Changing a nanobody against a GIY-YIG nuclease

A protein surface built around a strand poses two chemical problems at once: its exposed backbone needs polar partners to replace water, while the hydrophobic side chains beside it need nonpolar cover. The target here, a GIY-YIG nuclease family protein from Bacteroidota, presents such a strand, flanked by helices. All structures and binding outcomes below are computed predictions, and none comes from an assay.

Target sequence: MYTVYVLYSSGYDKIYIGMTSDLTERLRSHNELGKKGWTISFRPWTCIYTELFGKKPQALAREKQLKTAKGRAFIRTLLKKT

Starting nanobody: QVQLQESGGGLVEAGGSLRLSCLGSGLSDRILSSGWFRQAPGKEREFVASISVYPGYTNYADSVKGRFTISRDNAKNTVYLQMSSLKPEDTAVYYCAGITSRIPTVWGQGTQVTVSS

The predicted pose of the binder on its target:
């Protein structure tokens, strides 16, 4: 099982898009345990969107699509619905 | 805590249809996505279908595309799997799964689907 996920930092209005086979461990890394990468500067992160996939190539392709300008615009519409 | 309960499984002839339901309860947490998985005897659990709660983005395993439809009724906290054109190869225990914003994947107990030839 593969998860494409979207994190939002409300304090900094930042979006992070990722893909993982272990969402729990990955969220813990972003918010608590990770010591590298730019996401530590914008903690805390809330997971606002997920999509599930059975196969890794399909999840990777979707992650790439969400990282485009069109994908990021889609994610911004999700924030307006809250 | 989120709890998931499947229903609607049973015995059906090949070419027939079934509708599985997965009721969520104990929900103060926001569910972000729902999915269906299945496991046949002696095989690994496999992905069947998923739906994001909003806006309802769906994804299907190739083996079920065109035959199965996932949907969700947000007011009832229920996700459905409409299965049509069933084949003996679809025989499995079907599990509902949910992803929340706080807790890892939550699984139901499973419901048996048996397709006779």
């Amino acid at each position: 099982m593969y998860t494409v996920y979207v994190l939002y930092s409300s304090g900094y209005d930042k979006i992070y898009i990722g893909m993982t086979s272990d969402l729990t461990e990955r969220l813990r890394s972003h918010n608590e345990l990770g010591k590298k990468g730019w996401t530590i500067s914008f903690r805390p992160w809330t997971c606002i969107y997920t999509e599930l996939f059975g196969k890794k190539p399909q999840a990777l392709a979707r992650e790439k699509q969400l990282k485009t300008a069109k994908g990021r615009a889609f994610i911004r519409t999700l924030l307006k619905k809250t | 805590q989120v709890q998931l309960q499947e229903s609607g499984g049973g015995l059906v002839e090949a070419g027939g249809s079934l509708r599985l339901s997965c009721l969520g309860s104990g929900l103060s947490d926001r569910i972000l996505s729902s999915g269906w998985f299945r496991q046949a005897p002696g095989k690994e659990r496999e992905f069947v279908a998923s739906i994001s709660v909003y806006p309802g983005y769906t994804n299907y395993a190739d083996s079920v595309k065109g035959r199965f439809t996932i949907s969700r009724d947000n007011a009832k906290n229920t996700v459905y799997l409409q299965m049509s054109s069933l084949k003996p190869e679809d025989t499995a225990v079907y599990y509902c799964a949910g992803i929340t914003s706080r807790i890892p994947t939550v699984w139901g107990q499973g419901t048996q689907v048996t397709v006779s030839s």

Numbering runs sequentially along each chain, without an antibody scheme. At the start, binder L32 lies along target C47 to T50. Binder S33 hydrogen bonds to target T50, binder S52 to target Y49, and binder S50 and N59 to the backbone of target L52. Each variant changes the binder and is built on, and compared with, the best design so far.

With L32F/S33D/Y54E/P104L, the binder is predicted to bind much less avidly. No reliable pose emerges, so the new contacts are unknown. S33 hydrogen bonds to both the side chain and backbone of target T50, and a carboxylate there, beside a bulkier F32, may fit poorly. The four changes cannot be separated.

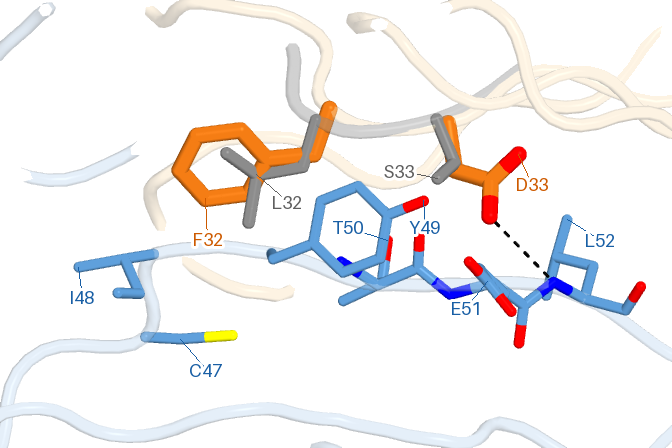
S33D and L32F beside target C47 to L52, with old side chains gray, new ones orange and target residues blue. Dashes in these pictures mark polar contacts in a single prediction; the description keeps to bonds found in a majority of the models.

Introducing Y57R/P104L leaves predicted affinity about the same. Y57 rests against target E51 and R62. The arginine keeps both contacts and forms a salt bridge with E51, but the nearby positive charge of R62 may cancel the benefit. L104 gives up the proline's contact with target T24, which the backbone of binder I103 now hydrogen bonds.

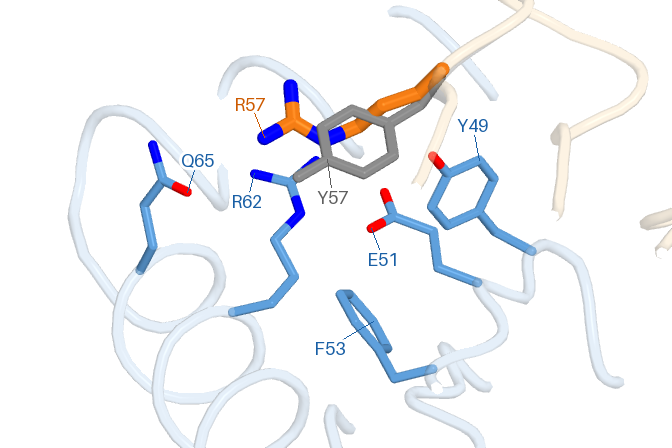
Y57R with target E51, F53 and R62.

The complex bearing Y54E/Y57W is computed to be about as tight as the starting one. Position 54 trades packing against target L78 and K81 for a salt bridge with K81, while W57 keeps target E51 and exchanges R62 for F53. Binder S52 loses its hydrogen bond to target Y49. Gains and losses may roughly balance.

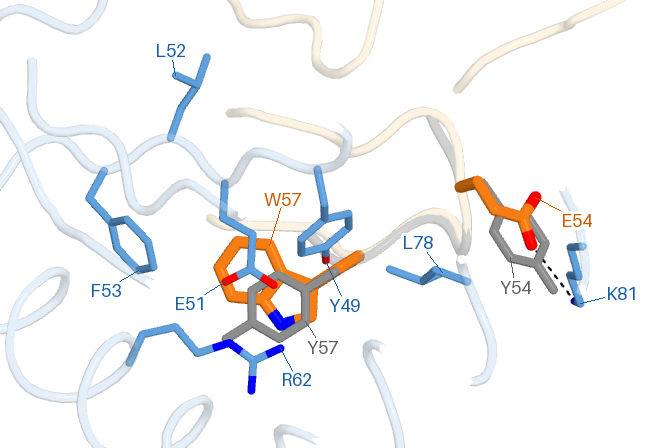
Y57W and Y54E with target E51, F53, R62, L78 and K81.

With L32I/G35N, binding is expected to be far weaker. I32 still covers target C47 to Y49 but no longer reaches T50. N35 presses against target L52, which the glycine only grazed, while binder S33 and S52 each lose a hydrogen bond to the strand. Filling that space may push the binder out of alignment.

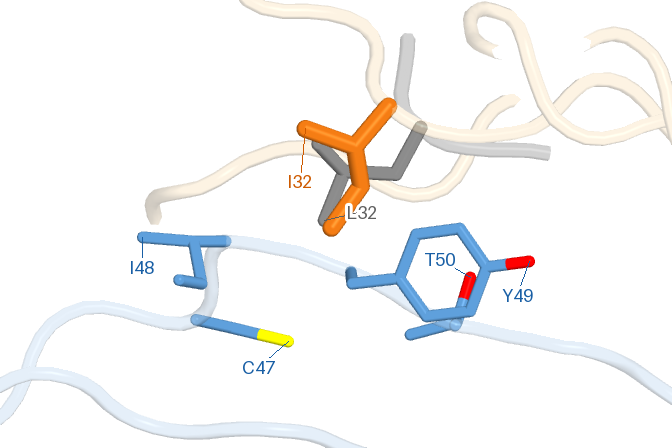
L32I against target C47 to T50.

Introducing L32Q/G35N sharply lowers predicted affinity, and the binder cannot be placed with confidence. Glutamine brings a polar amide to the spot where leucine covered target C47 to T50, which may be costly. G35N again accompanies a change at 32, so its own share is unclear.

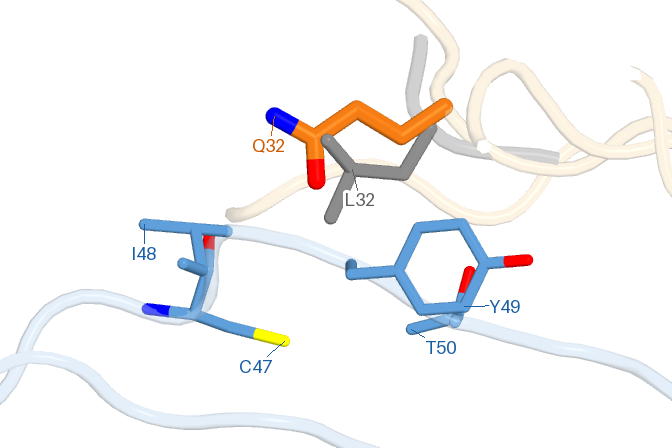
L32Q laid onto the starting pose, beside target C47 to T50.

The complex bearing L32R/S50D/Y54N/Y57N is modelled as far looser, with no dependable geometry. Leucine and two tyrosines, all packed against the target, give way to charged or polar groups. Aspartate also replaces the serine that bonds to the backbone of target L52, and burying a charge there is probably unfavorable.

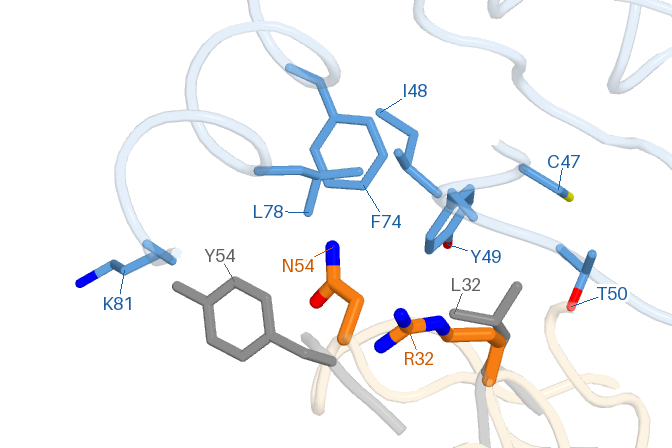
L32R and Y54N laid onto the starting pose, with target C47 to T50, L78 and K81.

With S33N/Y57W, the binder is predicted to bind less avidly. N33 keeps the hydrogen bond to the backbone of target T50 and reaches target L52, but loses the bond to the threonine side chain. W57 meets target E51 and F53 just as in the neutral Y54E/Y57W variant, which makes S33N the likelier cause.

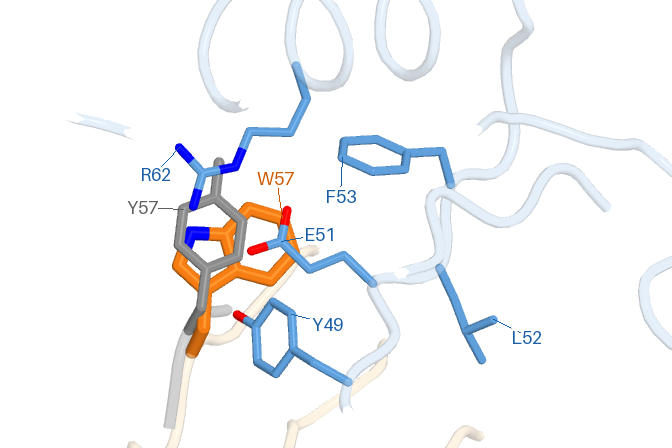
Y57W with target E51, F53 and R62.

Introducing S52L/N59D greatly reduces computed affinity and leaves the pose uncertain. Leucine cannot reproduce the serine's hydrogen bond to target Y49, and aspartate lacks the amide donor that N59 may offer to the backbone of target L52. Either loss could matter.

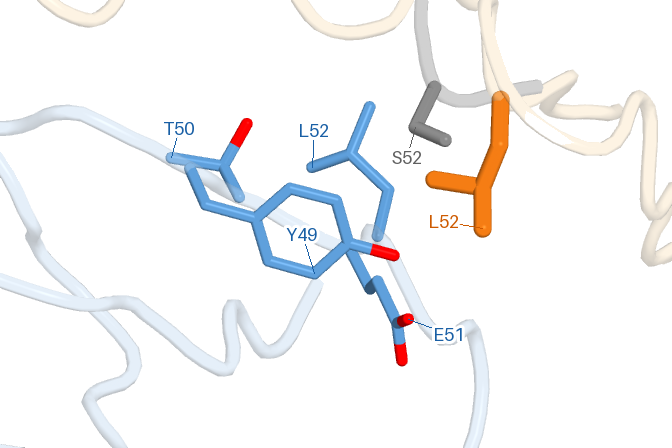
S52L beside target Y49 to L52.

The complex bearing Y57F/I103G is predicted to be tighter, and this variant becomes the best design so far. F57 keeps the tyrosine's packing against target E51 and R62, so the hydroxyl seems dispensable. I103 had no lasting contact, whereas the G103 backbone hydrogen bonds to target T24, and binder I99 now reaches target M1. Glycine may let CDR3 settle more comfortably, although the same bond appeared with Y57R/P104L without a net gain.

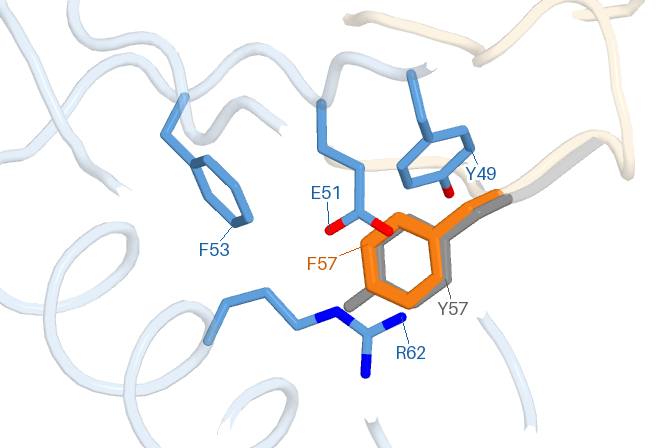
Y57F with target Y49, E51, F53 and R62.

With S50E/Y54F/N59T/I99L added to that design, binding is expected to be much weaker. No trustworthy pose results. The variant alters both residues that hydrogen bond to the backbone of target L52, a plausible cause, and also reshapes the side chain that lay against target M1, T50 and L52.

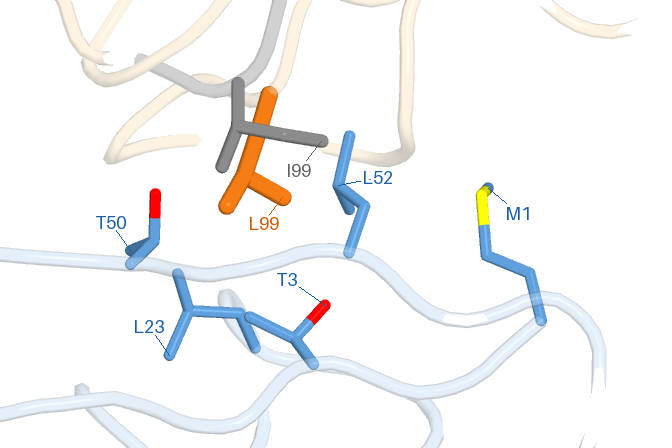
I99L among target M1, L23, T50 and L52.

Introducing R30W/N59R lowers predicted affinity. Position 30 makes no persistent contact in either form. R59 gains a salt bridge with target E51, but loses the backbone bond to target L52 and sits near the positive target R62. Binder F57 also leaves E51 and R62 for target F74. The new ion pair apparently does not repay these disturbances.

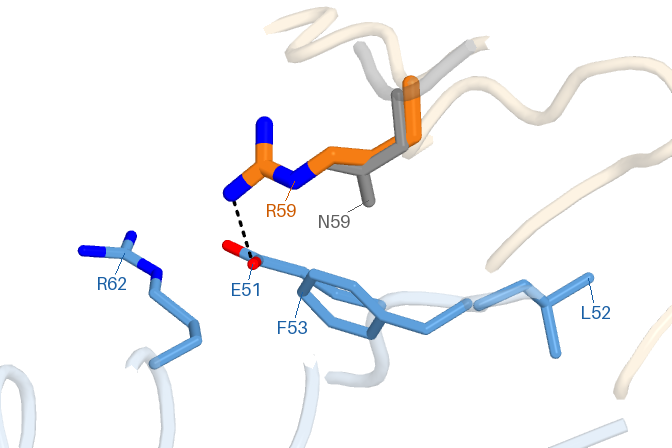
N59R with target E51, L52, F53 and R62.

The complex bearing Y54W/P55T is computed to be about as stable as with the best design so far. W54 keeps target L78, drops K81 and adds I48, Y49 and T82. T55 retains the proline's contacts with target Y49 and F74, adding L78 and a hydrogen bond to Y49. These extra contacts do not explain the unchanged outcome.

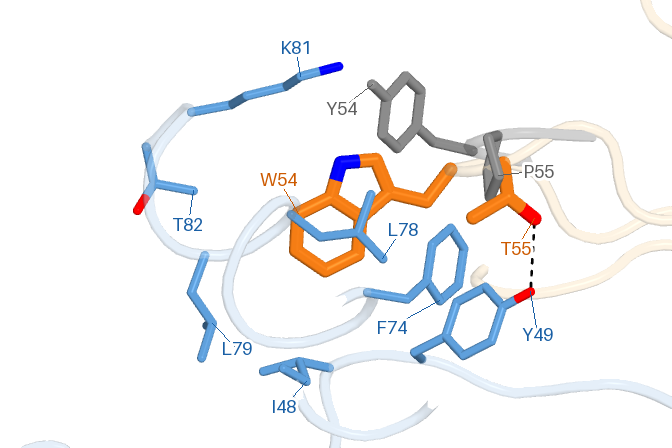
Y54W and P55T with target I48, Y49, F74, L78 and T82.

With S34N/P55G/T100L/S101A, the binder is predicted to bind much as before. G55 gives up the proline's packing against target Y49 and F74, and binder Y54 comes away from target L78 and K81. The other three new residues only brush the target. This suggests that packing against that helix contributes little.

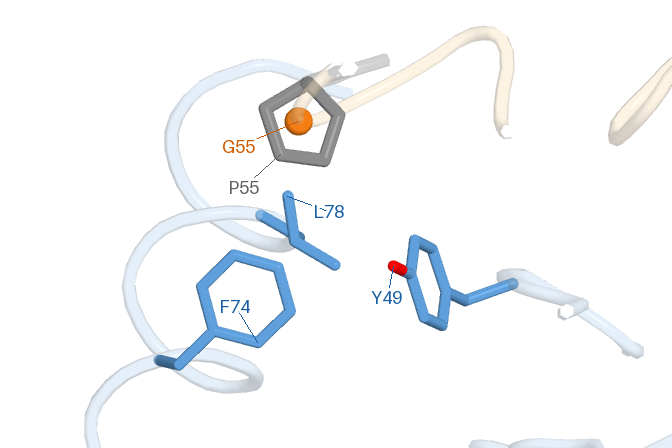
P55G near target Y49, F74 and L78.

Introducing P55V/N59H roughly preserves modelled affinity. Valine covers target Y49 and F74 as proline did. H59 loses the backbone bond to target L52, but stays against target F53 and hydrogen bonds to target Q58, which may compensate. The best design so far still carries only Y57F/I103G.

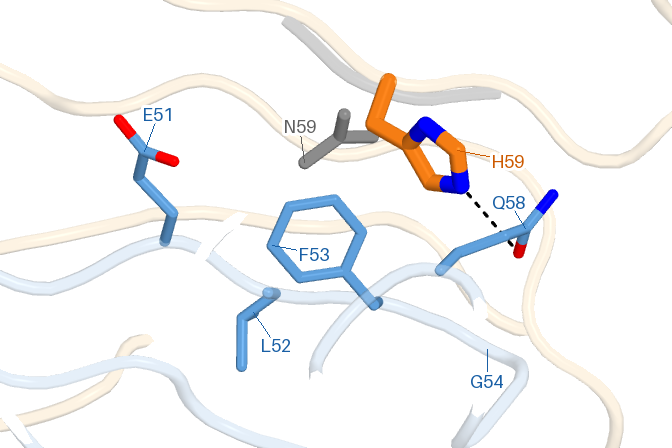
N59H with target L52, F53 and Q58.

The complex bearing L32Y/F57T/G103Y/T105N is predicted to be far looser. Y32 hydrogen bonds to the backbone of target C47 but loses contact with target Y49. T57 bonds to Y49 but no longer covers target R62. Y103 keeps the backbone bond to target T24, and N105 sits more firmly against target M1. The new hydrogen bonds may be poor substitutes for the lost packing, though the loss of glycine could also count.

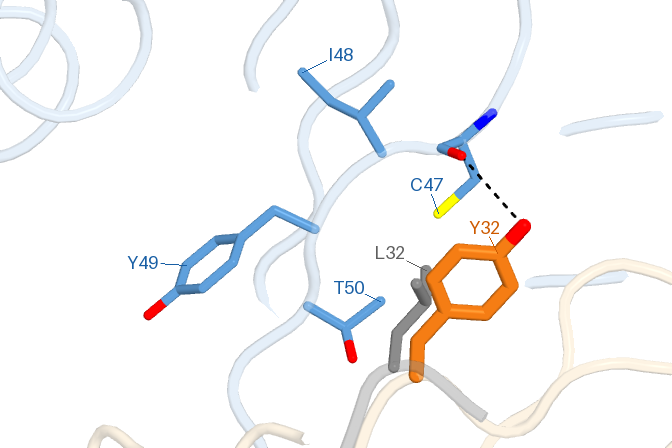
L32Y against target C47 to T50.

With L32D/S50R/F57I/R102Y, the binder is expected to bind far less avidly, and its placement is unresolved. Charges replace both the leucine lying along target C47 to T50 and the small serine against target L52. These seem likelier causes than the loss of R102, which only skimmed target L27, and removing the ring at 57 may add to the cost.

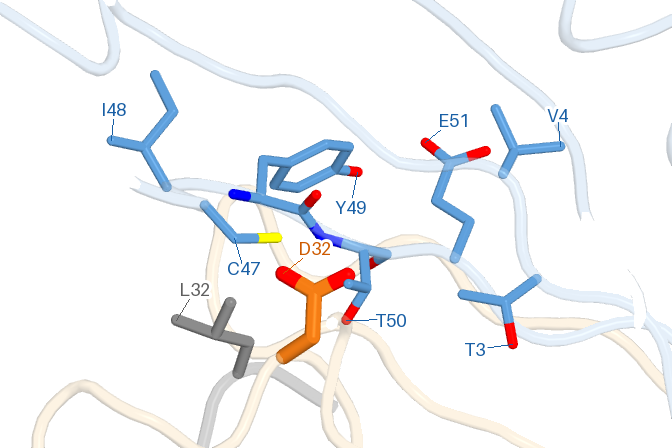
L32D laid onto the earlier design's pose, near target C47 to E51.

Introducing S34N/Y54L/P55G/S101A raises predicted affinity, and all four changes are carried forward. L54 rests on target Y49, whereas the tyrosine lay against target L78 and K81. G55 loses the proline's packing, N34 makes no stable contact, and A101, like the serine, only grazes target L27 and C47. The earlier neutral variant sharing those three changes had T100L instead of Y54L. Leucine at 54 therefore probably helps in this setting, though keeping T100 may also matter.

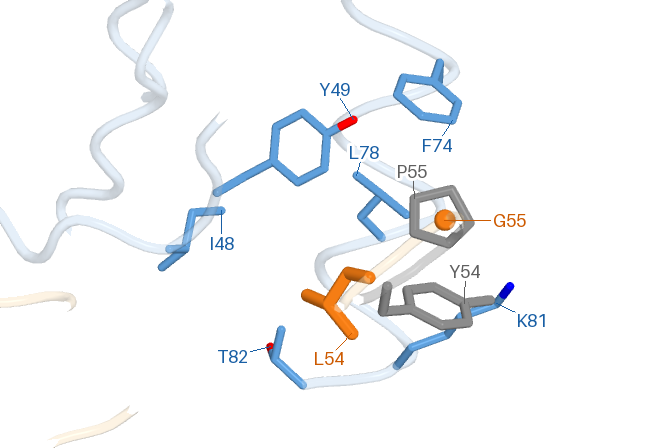
Y54L and P55G with target Y49, F74, L78 and K81.

The best design overall carries S34N/Y54L/P55G/Y57F/S101A/I103G. It is predicted to bind far better than the start, with a confidently modelled interface that also includes a salt bridge from binder D62 to target K55.

Final nanobody: QVQLQESGGGLVEAGGSLRLSCLGSGLSDRILSNGWFRQAPGKEREFVASISVLGGFTNYADSVKGRFTISRDNAKNTVYLQMSSLKPEDTAVYYCAGITARGPTVWGQGTQVTVSS

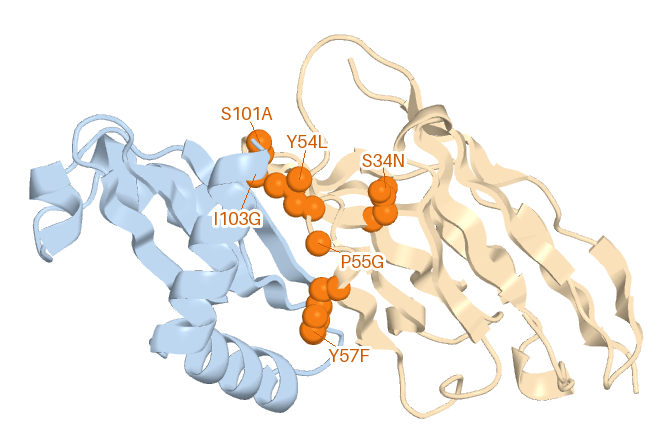
The final complex, with the target pale blue, the binder pale orange and side chains that differ from the start as orange spheres.

The predictions favor a binder that meets the target strand from C47 to F53 with small, neutral hydrogen bonding groups surrounded by hydrophobic cover. Binder S33, S50, S52 and N59 supply the bonds, with histidine tolerated at 59, while binder L32, F47 and I99 supply the cover. Around that core, the favored binder has phenylalanine at 57, leucine at 54 beside glycine at 55, and glycine at 103 with its backbone against target T24. Binder positions 54, 55 and 57 accept varied side chains. Because every change comes in a group, these single-position preferences remain inferences.

The predictions argue against replacing binder L32, enlarging G35, or putting charge or bulk at binder positions 33, 50 and 52. They show no net reward for variants that add salt bridges to target E51 or K81, and favor keeping the close fit along the strand while adjusting the loops at its edges.